Side-chain changes in a minibinder against phosphoribosyl-ATP pyrophosphatase

The starting design is a 70-residue helical minibinder that rests its third and fourth helices and its C-terminal loop against phosphoribosyl-ATP pyrophosphatase from Bacillota. All structures and outcomes here are computed predictions, not experimental measurements.

Target sequence: MLETLYQEALKRKKEPKEGSYTSYLYDKGLDKILKKVGEEATEVVIAAKNADKNEMANETADLLYHLAVALVETGVSLEEVETVLQARQGKQSRIHDRPEIDHY

Starting binder: SLAEYIQRVIDSGVLTGEDRAEAERLLAKVRSGEMSDFEALEALDNAPDSSPLRRLKKALLRAGPAYRNQ

Co-folded model of the target and the binder:
Amino acid sequence: MLETLYQEALKRKKEPKEGSYTSYLYDKGLDKILKKVGEEATEVVIAAKNADKNEMANETADLLYHLAVALVETGVSLEEVETVLQARQGKQSRIHDRPEIDHY
Amino acid sequence: SLAEYIQRVIDSGVLTGEDRAEAERLLAKVRSGEMSDFEALEALDNAPDSSPLRRLKKALLRAGPAYRNQ
Repeated sequence: MLETLYQEALKRKKEPKEGSYTSYLYDKGLDKILKKVGEEATEVVIAAKNADKNEMANETADLLYHLAVALVETGVSLEEVETVLQARQGKQSRIHDRPEIDHY
Repeated sequence: SLAEYIQRVIDSGVLTGEDRAEAERLLAKVRSGEMSDFEALEALDNAPDSSPLRRLKKALLRAGPAYRNQ
């Protein structure tokens, strides 16, 4: 799902399209994109505090979409983010693993 | 086109009276050429929290990838 959002955002960056909201965001630039990320994150907070599950899901989806656009605009691949996350899982696995006798 | 996506949101029935009326006015401006697609997107983006245009913008975004990307 997040990969799909990223690939769609990437395609629109390469192939601008009149009337596309994503193309509009790229035309406005990074500051606008980041402002949208902050706004959607705030809406997620509000939805959670209001215990509104439907709005929570909608605002989370909106946030993820704008994050995907931000990643494209800054030149950060989704794979780079995943690599960071996987490295943190590896550290946690090593912390909870049995005593170290593997000297890799 | 943007006009097609605005029409779809209006036709879906998700907008209330004032929200629907403002969406119809925006749609008319886009169709007539009074506003470009870029100008209309900018109006939607800059709409204050209390504006019916803000609700249209959210409905468009949630209508799916066709509006956003394709």

On binder helix 3, F38 and L41 lie against target Y24, with L41 also reaching target G19 and Y21. Binder E42 pairs with target K28, and binder D45 with target K32 and K36. Helix 4 has the opposite polarity: its R54, K58 and R62 meet target carboxylates, while its L61 sits among target Y21, D62, Y65 and H66. The binder's tail runs past target R12 and S20 to T22. Each mutant is compared with the reference, meaning the best design so far, and all mutations are in the binder.

1. R62L — predicted call: far worse. In the reference, this helix 4 arginine forms salt bridges with target E55, E59 and D62 and leans on target N58. The mutant cannot be placed reliably on the target. Leucine is shorter and uncharged, so it probably leaves the acidic cluster without a partner.

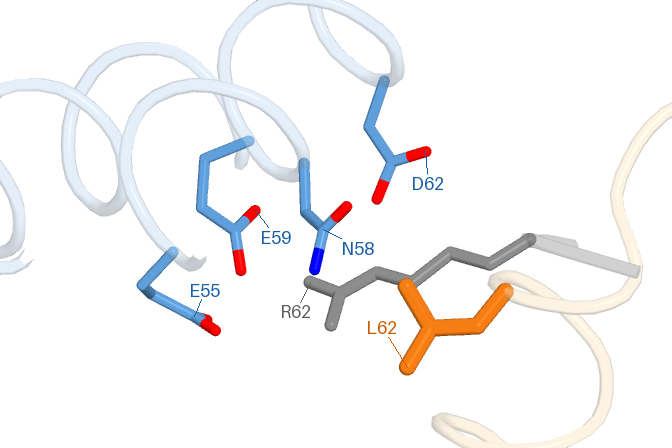
R62L near target E55, N58, E59 and D62, with the old side chain in gray, the new one in orange and target residues in blue. Dashes in these pictures mark polar contacts in a single prediction; a bond that most other predictions lack is treated as absent in the text.

2. The mutations are E42K, D45R and Y67N, and predicted binding is greatly weakened relative to the reference. On helix 3, E42 and D45 normally pair with target lysines, while Y67 in the tail contacts target Y21. No dependable bound structure emerges. Putting positive charges opposite target K28, K32 and K36 is a plausible cause, but its effect cannot be separated from losing the tail's ring.

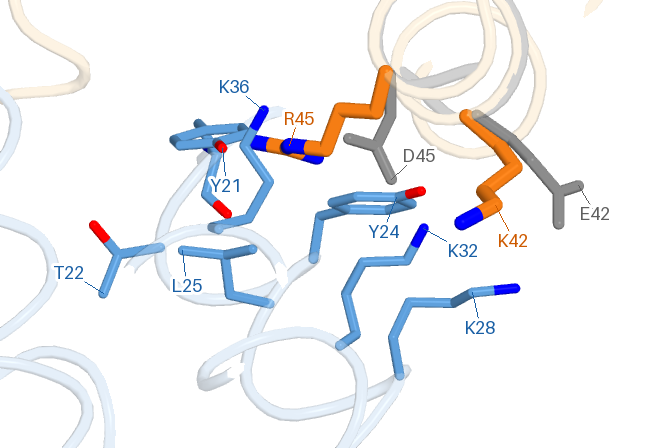
D45R and E42K, overlaid on the reference pose, with target Y21, Y24, K28, K32 and K36.

3. The mutant carrying E42F, Y67S and Q70D is predicted to bind far less tightly than the reference. Phenylalanine cannot keep E42's salt bridge to target K28, and serine offers little to replace Y67's ring against target Y21. The terminal Q70 only grazes target K17 to begin with. The mutant's placement is uncertain, and no single mutation can be blamed.

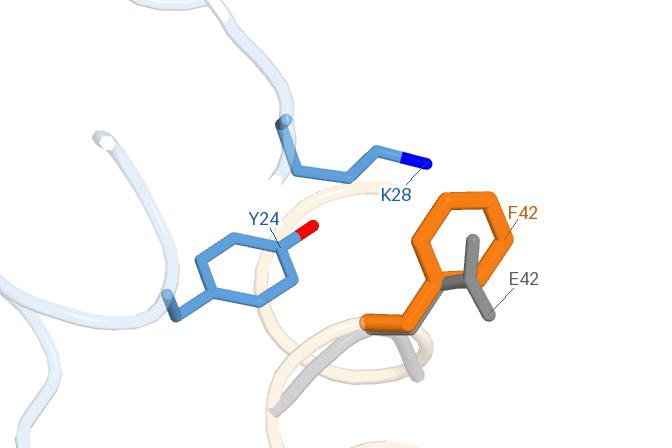
E42F, overlaid on the reference pose, beside target Y24 and K28.

4. L41G, E42H and Q70Y — predicted call: worse. Glycine removes the side chain that covers target G19, Y21 and Y24, and it tends to loosen helices. Histidine lacks the negative charge that suits target K28, and tyrosine adds bulk at the binder's end. Any of these could contribute, and there is no trustworthy pose to show the new contacts.

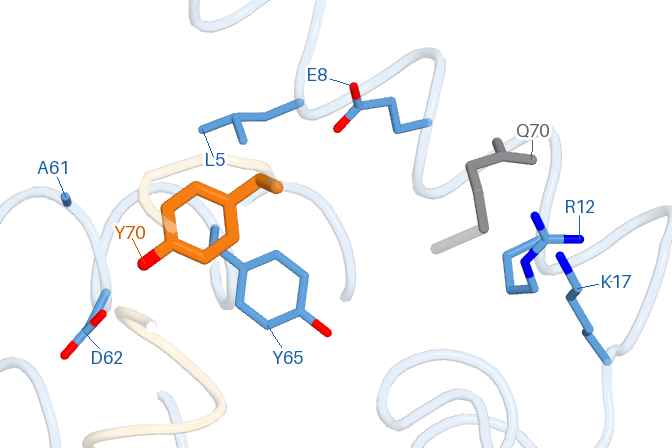
Q70Y, overlaid on the reference pose, with target L5, E8, R12, K17 and Y65.

5. With D45F, predicted binding is greatly weakened. From helix 3, D45 hydrogen-bonds to target Y24 and forms salt bridges with target K32 and K36. Phenylalanine can do neither, and the mutant finds no convincing position. Hydrophobic bulk seems a poor exchange for these polar contacts, even next to a target tyrosine.

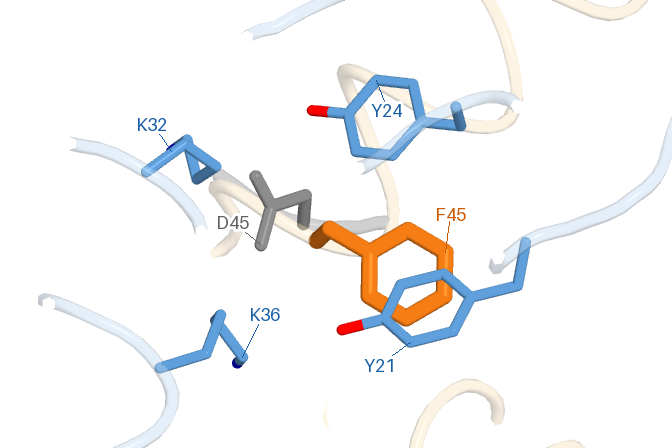
D45F, overlaid on the reference pose, among target Y21, Y24, K32 and K36.

6. The D45Y mutant is expected to bind far less tightly than the reference. Tyrosine has a hydroxyl that could hydrogen-bond, but it is neutral and sits much farther from the backbone than aspartate's carboxylate. The bound arrangement is again unresolved. A hydroxyl apparently cannot stand in for a compact charge between target K32 and K36.

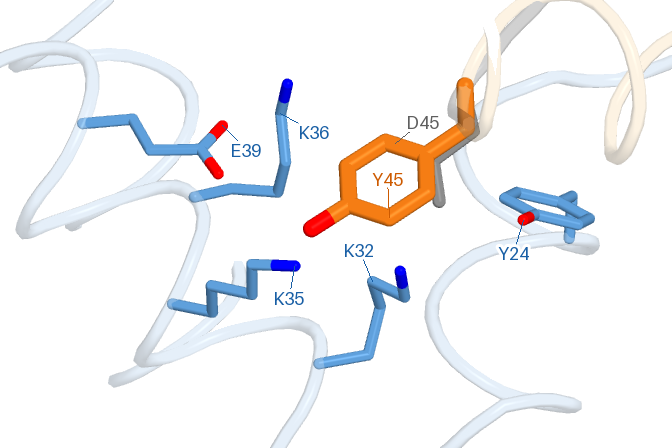
D45Y, overlaid on the reference pose, with target Y24, K32, K35, K36 and E39.

7. D45Q — predicted call: worse. Glutamine stays polar and avoids a bulky ring, yet it is longer than aspartate and cannot form salt bridges with the target lysines. It too gives no reliable pose. All the replacements tried here remove the negative charge and add size, so either property, or both, may matter.

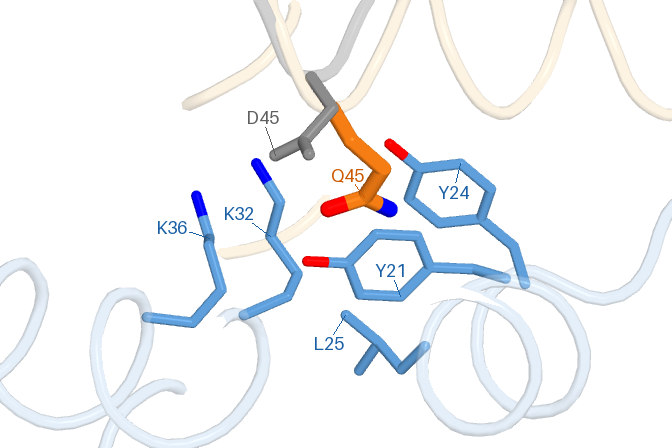
D45Q, overlaid on the reference pose, near target Y21, Y24, L25, K32 and K36.

8. With D37H, predicted binding is about unchanged. On helix 3, D37 touches target G19 and lies near the like-charged target E18. Histidine keeps the contact and removes that pairing, and binder R68 gains a backbone hydrogen bond with target Y21. The repulsion may simply cost little. The starting design remains the reference.

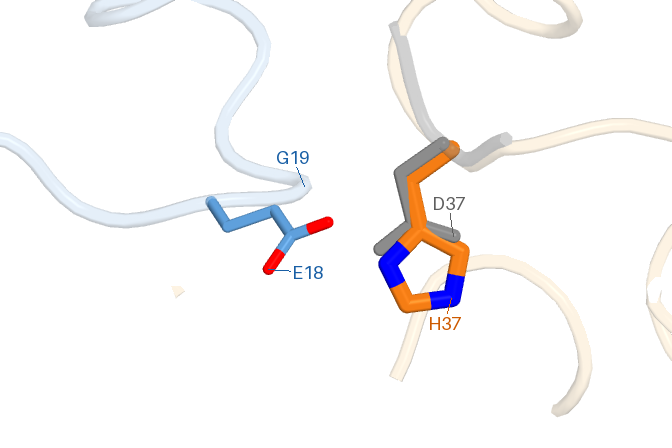
D37H beside target E18 and G19.

9. The Y67F mutant is predicted to bind more tightly than the reference. Without its hydroxyl, the tail's ring still rests on target Y21, and the two residues now share a backbone hydrogen bond. Binder K57 also gains packing and a hydrogen bond with target Y21, and binder D45 gains a backbone hydrogen bond to target K36. The benefit may come from slightly better seating of the whole region. Y67F is carried forward.

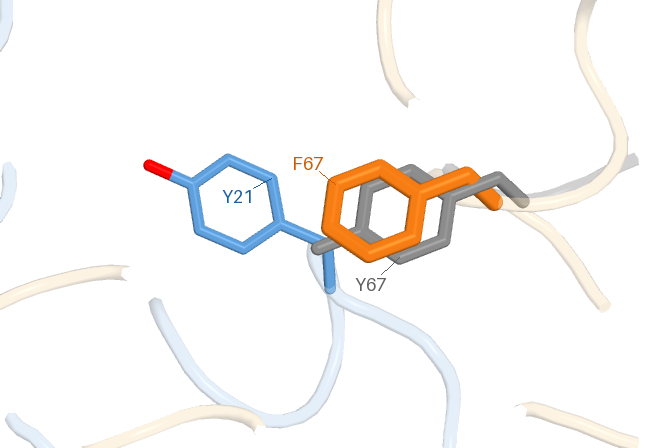
Y67F beside target Y21.

10. K57W — predicted call: better. This helix 4 lysine contacts target Y21 but holds its positive charge near target K36. Tryptophan gives up the hydrogen bond and packs against target Y21, K36 and H66, while binder R54 gains a salt bridge to target E39. Trading repulsion for a broad packing surface likely explains the gain. The reference now carries Y67F and K57W.

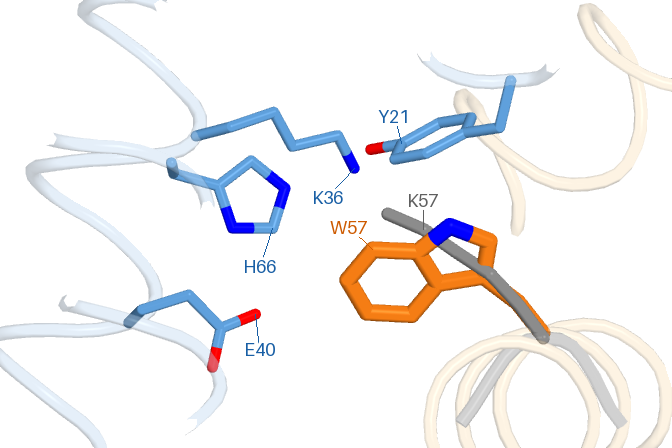
K57W among target Y21, K36, E40 and H66.

11. The mutations are L2M, K58G and N69S, and predicted binding is greatly weakened. L2, on helix 1, only brushes target G19. K58 ties helix 4 to target E40, E59 and D62 through salt bridges, and N69 in the tail hydrogen-bonds to target E8 and R12. The mutant has no well-defined placement. K58G is the natural suspect, since it removes charge and may destabilize the helix, but it is not tested alone.

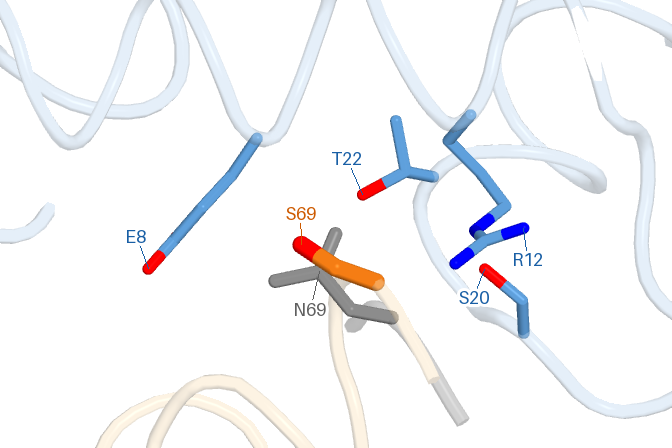
N69S with target E8, R12, S20 and T22.

12. The L41E mutant is expected to bind far less tightly than the reference. Leucine on helix 3 fits against target G19, Y21 and Y24, whereas glutamate yields no credible complex. A carboxylate on this largely aromatic patch would probably have to shed water with little compensation, even though acids suit the nearby binder positions 42 and 45.

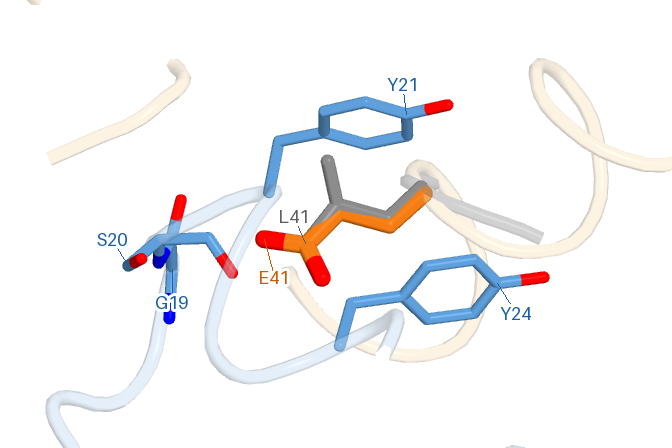
L41E, overlaid on the reference pose, with target G19, S20, Y21 and Y24.

13. D45Q, now alongside F67 and W57 — predicted call: far worse. In this reference, D45 has its hydrogen bond to target Y24 and its salt bridges to target K32 and K36, plus packing and a backbone hydrogen bond with the latter. Glutamine again leaves the binder without a reliable position. The gains elsewhere do not appear to make the aspartate dispensable.

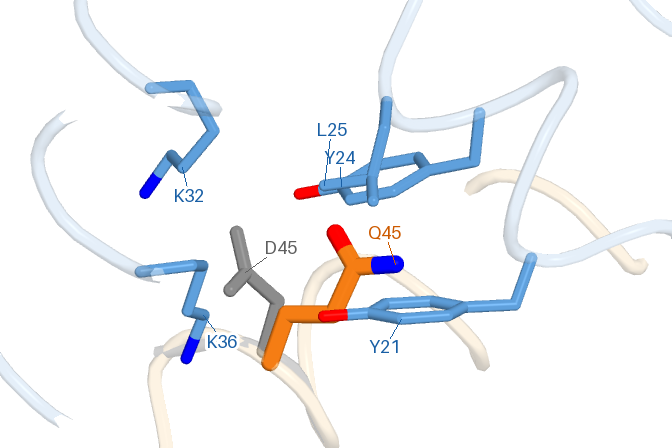
D45Q, overlaid on the current reference pose, near target Y21, Y24, L25, K32 and K36.

14. With F38D, P65R and N69Q, predicted binding is greatly weakened. On helix 3, F38's packing against target Y24 and D27 gives way to a negative charge near target E18 and D27. In the tail, R65 forms a salt bridge with target E8, which proline hardly reaches, and Q69 swaps a hydrogen bond to target E8 for one to target R12. Binder R54 also gains a salt bridge to target E43. The new pairs evidently fail to compensate. F38D looks costly, though its share is not isolated.

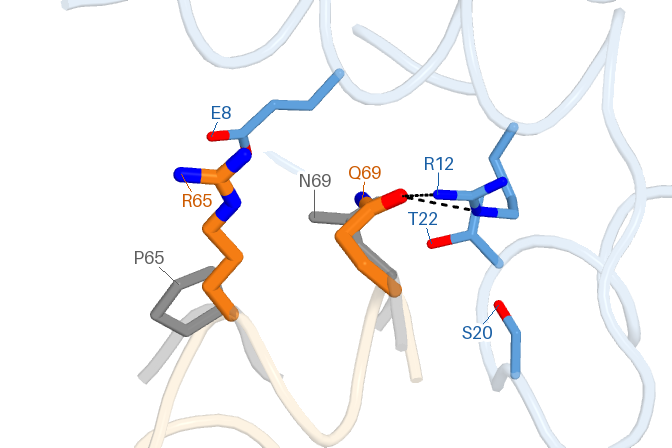
N69Q and P65R with target E8, R12, S20 and T22.

15. The mutant with N69Q alone is predicted to bind less tightly than the reference. Glutamine lies against target E8 and R12 and keeps the backbone hydrogen bond to the arginine, but asparagine's hydrogen bond to the glutamate is gone. The extra methylene probably moves the amide out of position. This drop is smaller than the previous one, which suggests that F38D, P65R or both add to the loss there.

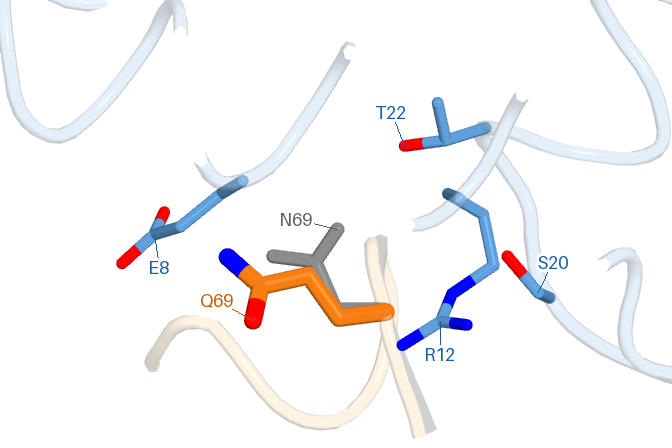
N69Q with target E8, R12, S20 and T22.

16. Y5E, A43L and W57F — predicted call: far better. Binder positions 5, on helix 1, and 43, on helix 3, make no consistent target contact before or after. F57 stays against target Y21 but lacks tryptophan's contacts with target K36 and H66, and binder R54 loses its salt bridge to target E39. The contacts do not explain the gain. An effect on the binder's own fold is possible, but no one mutation can take the credit. All three are kept.

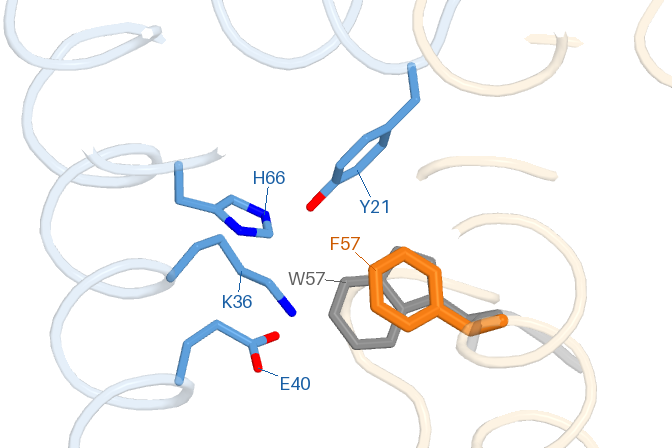
W57F among target Y21, K36, E40 and H66.

Mutant 16 is the best design overall and is predicted to bind far better than the start, from which it differs by Y5E, A43L, K57F and Y67F.

Final binder: SLAEEIQRVIDSGVLTGEDRAEAERLLAKVRSGEMSDFEALELLDNAPDSSPLRRLFKALLRAGPAFRNQ

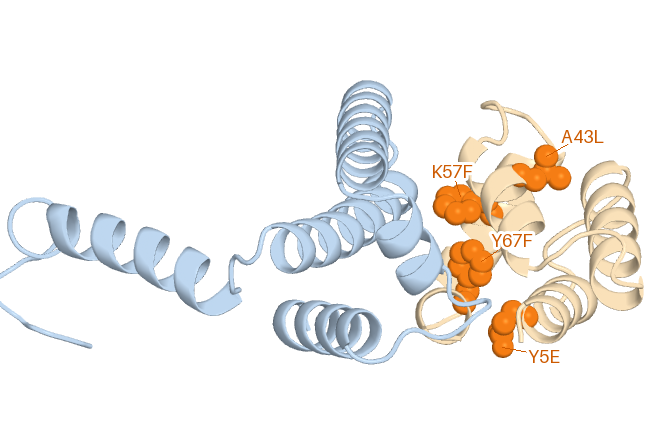
The final complex, with the target in pale blue, the binder in pale orange and the side chains that differ from the start as orange spheres.

For this target, the predictions favor a nonpolar center flanked by matched charges. The center uses binder F38, L41, L61 and F67 to cover target Y21 and Y24, with an aromatic residue preferred to lysine at binder position 57. On one side, binder E42 and especially the short, acidic D45 meet target K28, K32 and K36. On the other, the long, basic K58 and R62 meet the acidic patch around target E59 and D62. In the tail, asparagine is favored over glutamine at position 69.

Single mutations support the choices at binder positions 41, 45, 62, 67 and 69, and tryptophan over lysine at 57. The case for F38, E42 and K58 rests on contacts and combined mutations, and E5, L43 and F57 are supported only as a set. The predictions argue against putting an acid at 41, a larger neutral residue at 45 or leucine in place of R62 and, less directly, against facing the target's charged patches with like charges.